Student: The target is the minor capsid protein of Insolitispirillum peregrinum.

Target sequence: MGLMEASLLTMGTVLSAADSIRQGNQQAAQARYQADMATNNANIARQNAADAVTAGKAEEQRQRITNSQKIGSMRAQMGASGVDSGMGSALDGSAALSMMGEADALNVRDEWLRNQNSYLQKANDFGNQASLYENSARNNKANGTWKGSESLLSGARSVANRWVSLI

Starting binder: SFDYKELLAKAVPIARVIEEMFSMLVPDDDEEVNEAKENLRSVFDAIPNSDDPQDALEKLIEALADFLEAVEKAL

Predicted structure:
């Protein structure tokens, strides 16, 4: 009678403590999965930033080729009409066209730099989210372990009294 | 937060007493009980060298539960 009761109380106490640990670990695993998803999304955003650079540099190069073609066409036209390309208003026109072409190329560069930065900001936000989920996983695990340990210790005083009374 | 080192220090003696008392309830030749007892004792032996008292507490409580389940089957 007393031995059976003490044995059942002891088994119940330990199994309850183990269940608290299992539940904490399950909740931590769920939070870890969410952290892994956020990490993957950060990596995708980084790839999108790299793609924005690749596409943007190609567009910038096309703009610089277009700029060179315009300047070359203007110089050829001035030579055909007998205008000295180093004189007066012809020089002012060539410089203005060159400056406008450079401004256009810098605008293309500025656009892909902003796109890259936008994707990098998203990657940082996802990285911060992953860190929050990792903290949640650690907290869930710690709470399960703490509750399981407290359940064991709380039940152990009752268990010890029952076993001592049998001696 | 939690002082797992203190909790572990309190839990180890309790687990030893439980293992000793329940070992008296079963035959010495039960293979499943002996395997679980040996695993539990290996957990006890690892505790002094553990850098992670939270992990040590988890392993201790789980190994103790496994031992008691083996004892229950032997009874």
């Amino acid at each position: 009678m007393g031995l059976m009761e003490a044995s059942l109380l002891t088994m119940g106490t330990v199994l309850s403590a183990a269940d608290s640990i299992r539940q904490g670990n399950q909740q931590a695993a769920q939070a870890r999965y969410q952290a892994d998803m956020a990490t993957n999304n950060a990596n995708i955003a980084r790839q999108n930033a790299a793609d924005a650079v690749t596409a943007g540099k190609a567009e910038e190069q096309r703009q610089r080729i277009t700029n060179s073609q315009k300047i070359g066409s203007m110089r050829a036209q001035m030579g055909a009409s007998g205008v000295d390309s180093g004189m007066g208003s012809a020089l002012d026109g060539s410089a203005a066209l060159s400056m406008m072409g450079e401004a256009d190329a810098l605008n293309v560069r500025d656009e892909w730099l902003r796109n890259q930065n936008s994707y990098l900001q998203k990657a940082n936000d996802f990285g911060n989210q992953a860190s929050l989920y990792e903290n949640s996983a650690r907290n869930n695990k710690a709470n399960g372990t703490w509750k399981g340990s407290e359940s064991l210790l709380s039940g152990a005083r009752s268990v010890a009294n029952r076993w001592v009374s049998l001696i | 937060s939690f002082d797992y080192k203190e909790l572990l220090a309190k839990a180890v003696p309790i687990a030893r007493v439980i293992e000793e008392m329940f070992s008296m309830l079963v035959p010495d030749d039960d293979e499943e009980v002996n395997e679980a007892k040996e695993n539990l004792r290996s957990v006890f032996d690892a505790i002094p060298n553990s850098d992670d008292p939270q992990d040590a507490l988890e392993k201790l409580i789980e190994a103790l539960a496994d031992f008691l389940e083996a004892v229950e089957k032997a009874l």

All structures and binding effects here are computed estimates, untested by experiment. Is p.Tyr4Ile predicted to weaken the binder?

Tutor: Yes, it is. Binder Tyr4 hydrogen-bonds to the backbone of target Ala142 and lies against that residue, Thr145 and Trp146. The mutant has no reliable placement, perhaps because isoleucine lacks both the ring and the hydroxyl.

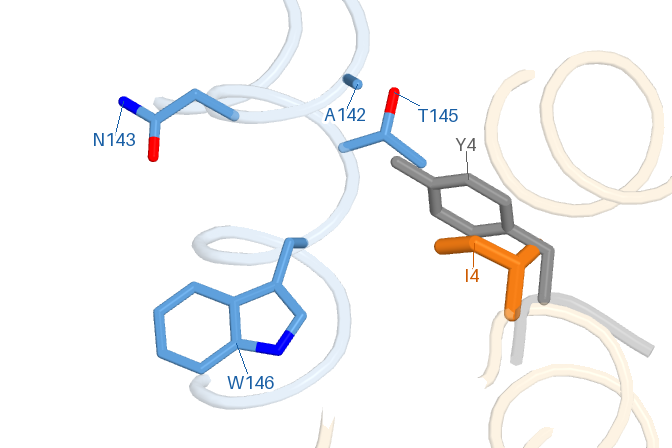
p.Tyr4Ile near target Ala142, Thr145 and Trp146, with the old side chain gray, the new one orange and target residues blue. These views use one predicted model apiece and draw its polar contacts as dashes; the description keeps to bonds found in a majority of the models.

Student: Does modeled binding improve with p.Glu62Lys?

Tutor: No, it stays about the same. Glu62 touches target Ile21, while lysine makes no lasting contact, so that touch seems dispensable.

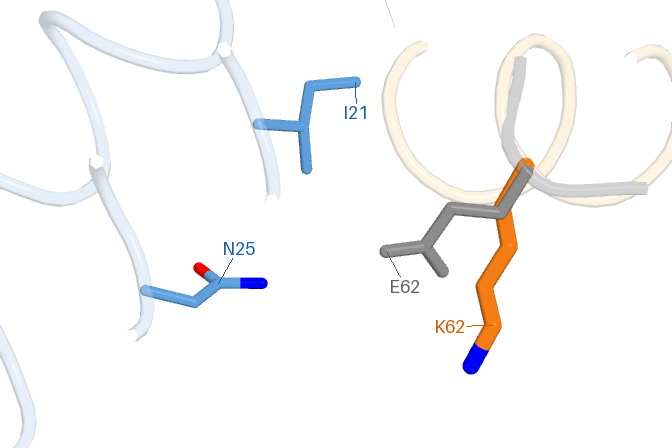
p.Glu62Lys near target Ile21 and Asn25.

Student: Would p.Leu57Glu be expected to raise or lower binding?

Tutor: Lower it, most likely. Leu57, in the binder's third helix, rests against target Ser149. With glutamate the binding arrangement becomes uncertain, possibly because burying a charge there is costly.

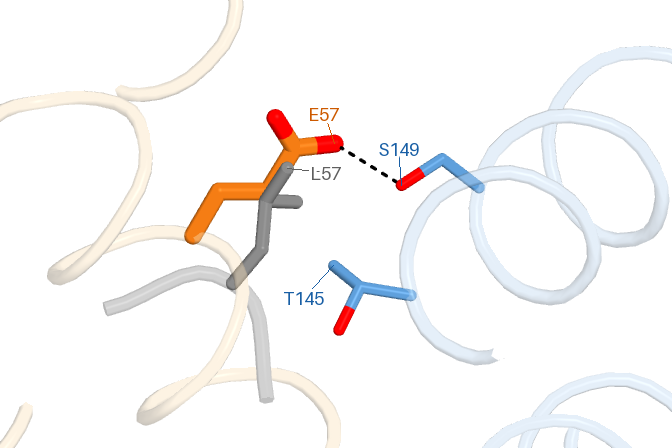
p.Leu57Glu near target Thr145 and Ser149.

Student: Might p.Leu7Phe make a weaker binder?

Tutor: Yes, a weaker one is predicted. Leu7, in the binder's first helix, also meets target Ser149. The mutant finds no convincing fit, and the larger ring may be hard to accommodate.

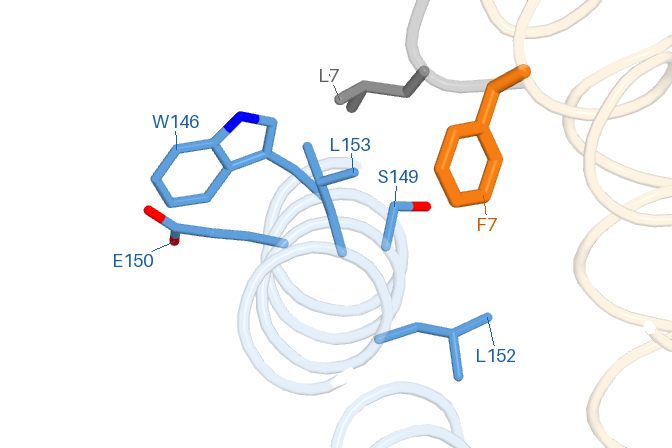
p.Leu7Phe near target Trp146, Ser149 and Leu153.

Student: Does it bind better with p.Glu58Lys?

Tutor: No, worse in the prediction. Glu58 lies against target Ile21 and forms a salt bridge with target Lys141. Swapping in a positive charge probably turns attraction into repulsion, and the mutant cannot be placed reliably.

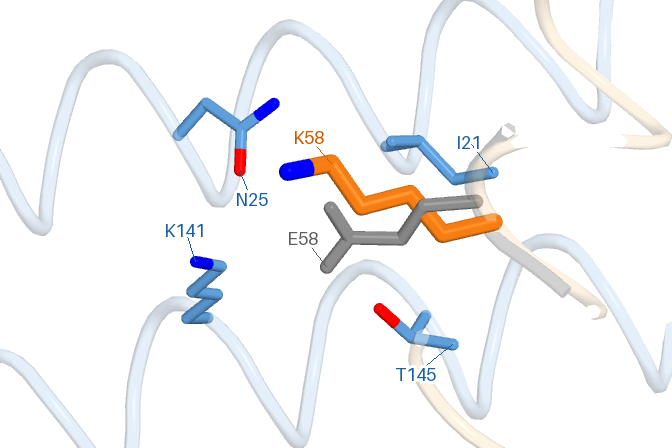
p.Glu58Lys near target Ile21 and Lys141.

Student: Which way would p.Ala11Ser move binding?

Tutor: Neither way, most likely. Both small residues only graze target Leu152 and Leu153. Elsewhere, binder Tyr4 loses target Trp146 and binder Gln54 loses target Ala142, at no apparent cost.

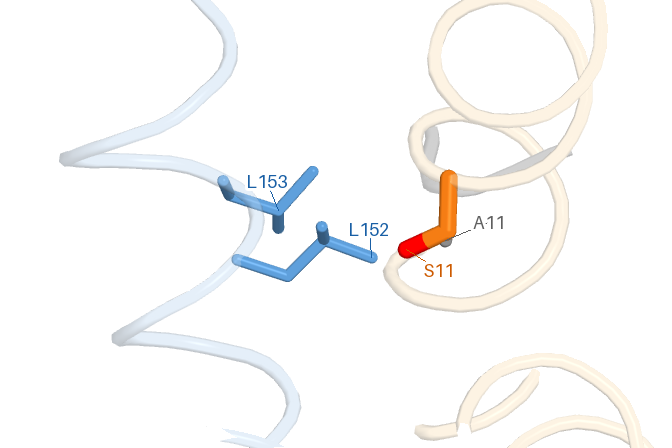
p.Ala11Ser near target Leu152 and Leu153.

Student: Would p.Leu57Thr weaken binding?

Tutor: Yes, according to the prediction. Leucine's fit against target Ser149 gives way to an uncertain complex. Threonine is neutral, so charge cannot be the whole story here; it is also shorter and less suited to helices.

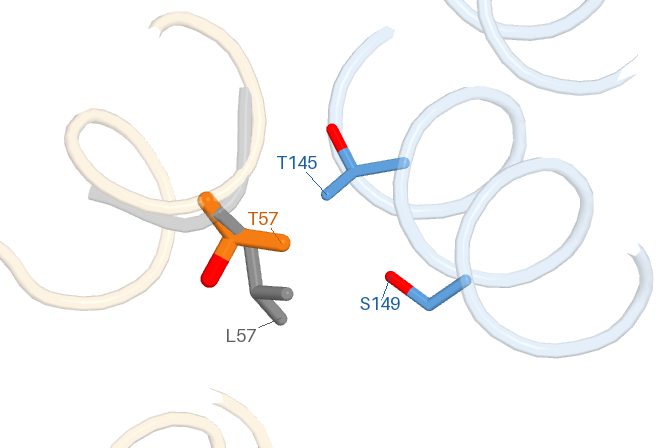
p.Leu57Thr near target Thr145 and Ser149.

Student: Is binding better with p.Leu57Arg?

Tutor: No, it is predicted to be worse, again without a trustworthy placement. Acidic, small polar and basic replacements all fall short, suggesting that the spot beside target Ser149 suits leucine's nonpolar bulk.

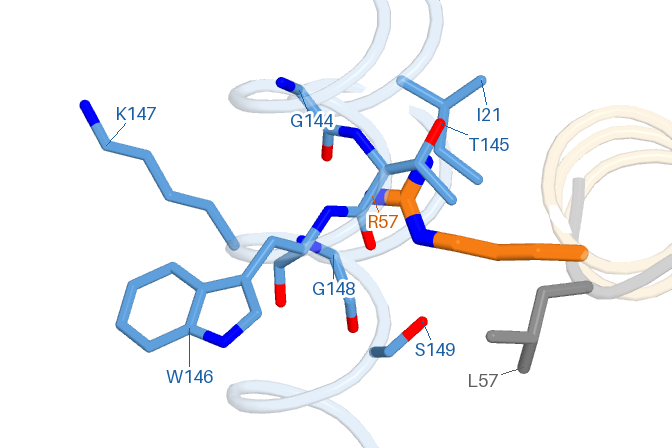
p.Leu57Arg laid onto the earlier design's pose, near target Thr145, Trp146 and Ser149.

Student: Should p.Glu72Asn raise or lower binding?

Tutor: Raise it greatly, by the prediction, and this mutant becomes the current lead. Both residues touch target Met11 from near the end of the third helix, while binder Leu7 loses target Ser149. The contacts don't explain the gain, though a neutral amide may sit more comfortably than a charge beside methionine.

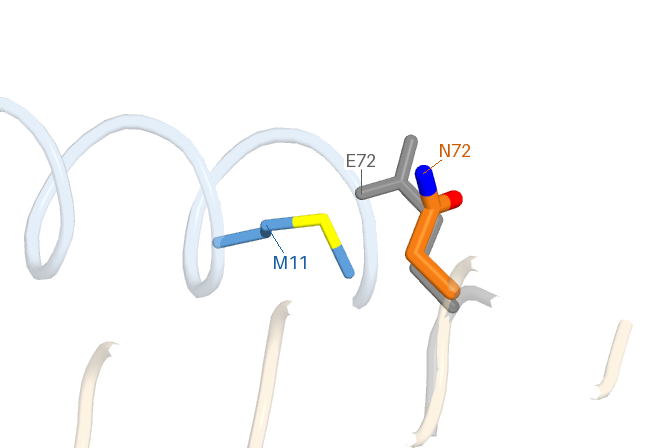
p.Glu72Asn near target Met11.

Student: Does p.Phe2Leu weaken the current lead?

Tutor: No, predicted binding is about equivalent. Phe2, in the binder's opening loop, touches target Ala142 and Trp146. Leucine keeps only Trp146, which seems to suffice.

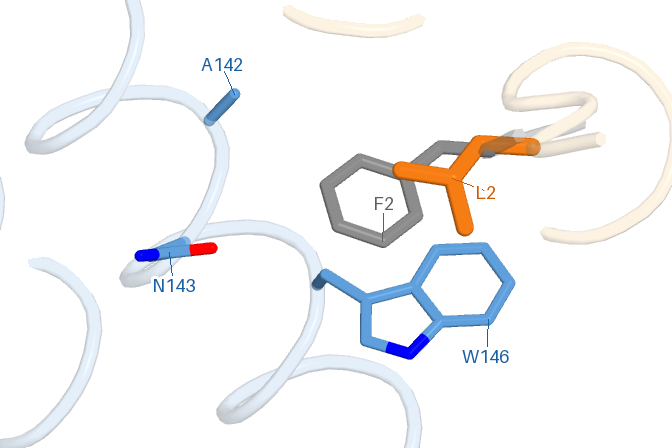
p.Phe2Leu near target Ala142 and Trp146.

Student: Does p.Leu64Ala improve binding?

Tutor: No, modeled binding is far worse. Leu64 nestles against target Val14, and the mutant has no dependable fit. Alanine probably leaves a hollow in the hydrophobic packing.

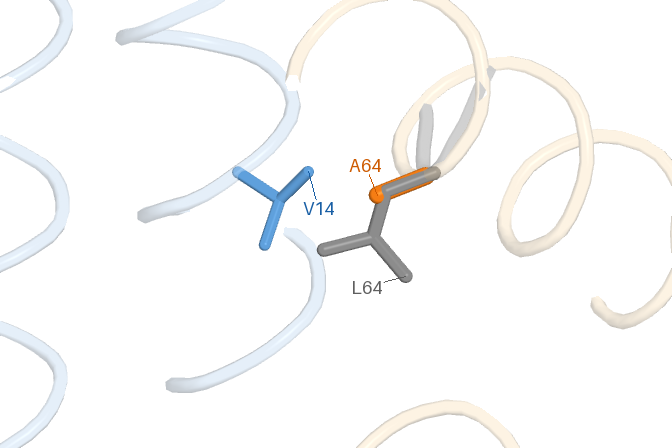
p.Leu64Ala near target Val14.

Student: Would you expect p.Phe2His to raise or lower binding?

Tutor: Raise it, most likely, so His2 joins Asn72 in the current lead. Like leucine, histidine keeps target Trp146 and loses Ala142, so the contacts leave its advantage unexplained. A polar ring may suit a partly exposed loop.

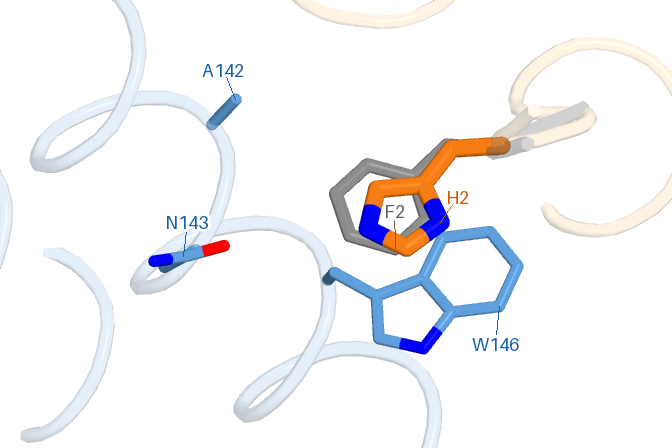
p.Phe2His near target Ala142 and Trp146.

Student: Does p.Val17Asp make a weaker binder?

Tutor: Yes, in the prediction. Neither residue touches the target consistently, so the cause may be indirect: aspartate is a poor helix former and could unsettle the first helix.

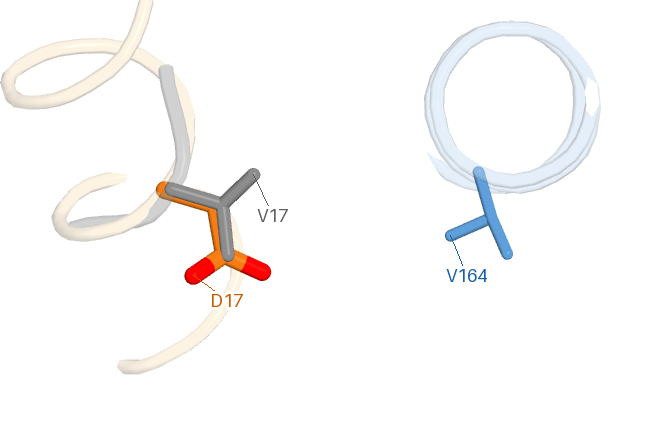
p.Val17Asp near target Val164.

Student: Is the binder better with p.Met24Leu?

Tutor: No, computed binding is about the same. Both are helix-friendly hydrophobic residues, and neither keeps in contact with the target.

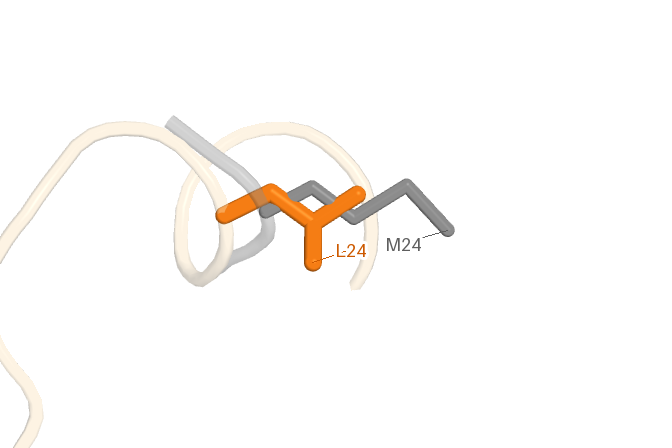
p.Met24Leu, with no target residue close enough to draw.

Student: Relative to the current lead, would p.Leu7His raise or lower binding?

Tutor: It is predicted to raise it, and the mutation is kept. Leu7 by now touches only target Trp146. Histidine retains that, reaches target Ser149, Glu150 and Leu153, and hydrogen-bonds to Ser149. A compact polar ring seems to suit this mixed patch, whereas phenylalanine, tried in the starting design, cannot form that bond.

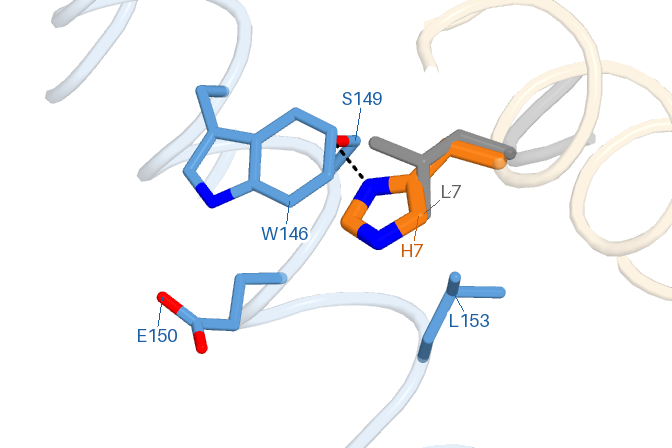
p.Leu7His near target Trp146, Ser149, Glu150 and Leu153.

Student: Would p.His7Ile weaken it?

Tutor: Yes, predicted binding is far weaker, so His7 stays. Isoleucine keeps only target Trp146, giving up the hydrogen bond and the wider packing, and binder Tyr4 loses target Thr145. This supports the inference that hydrophobicity alone is not enough here.

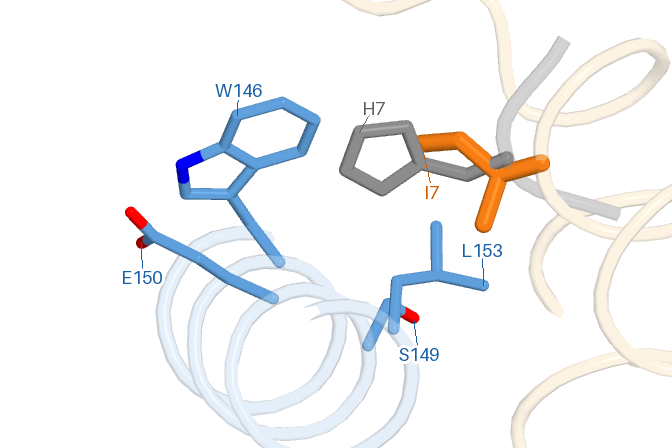
p.His7Ile near target Trp146, Ser149, Glu150 and Leu153.

Student: Which design comes out best overall?

Tutor: The one carrying p.Phe2His, p.Leu7His and p.Glu72Asn. It is predicted to bind far better than the starting binder, with a confidently modeled interface.

Final binder: SHDYKEHLAKAVPIARVIEEMFSMLVPDDDEEVNEAKENLRSVFDAIPNSDDPQDALEKLIEALADFLEAVNKAL

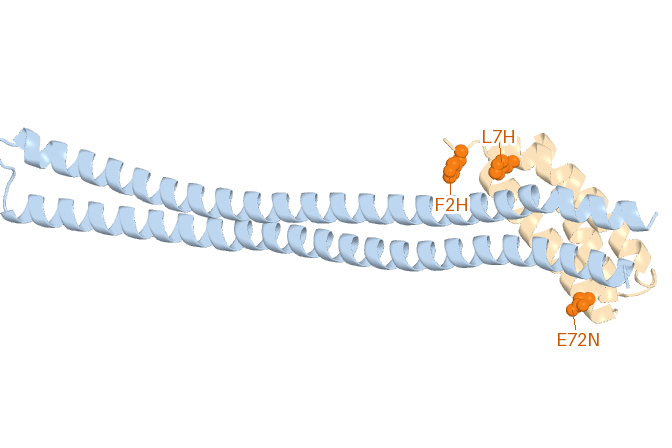
The whole final complex, with the target pale blue, the binder pale orange and the changed side chains as orange spheres.

Student: What does this target want from a binder?

Tutor: The predictions favor hydrophobic packing with well-placed polar partners. On the third helix, keep Leu57 against target Thr145 and Ser149, Leu64 against target Val14, and acidic Glu58, which pairs with target Lys141 and in the final design hydrogen-bonds to target Asn25. Neutral Asn72 is preferred to glutamate beside target Met11.

Around target Trp146, they favor rings with polar groups: binder His2, Tyr4 bonding to the target's Ala142 backbone, and His7 bonding to target Ser149. Binder Ile14, Ile18, Met21, Phe22, Leu25, Ile61 and Leu68 add nonpolar contacts, though none is varied here.

Binder positions 11, 24 and 62 tolerate the swaps tried. The predictions argue against isoleucine at 4, isoleucine or phenylalanine at 7, aspartate at 17, polar or charged residues at 57, a positive charge at 58, and shrinking Leu64.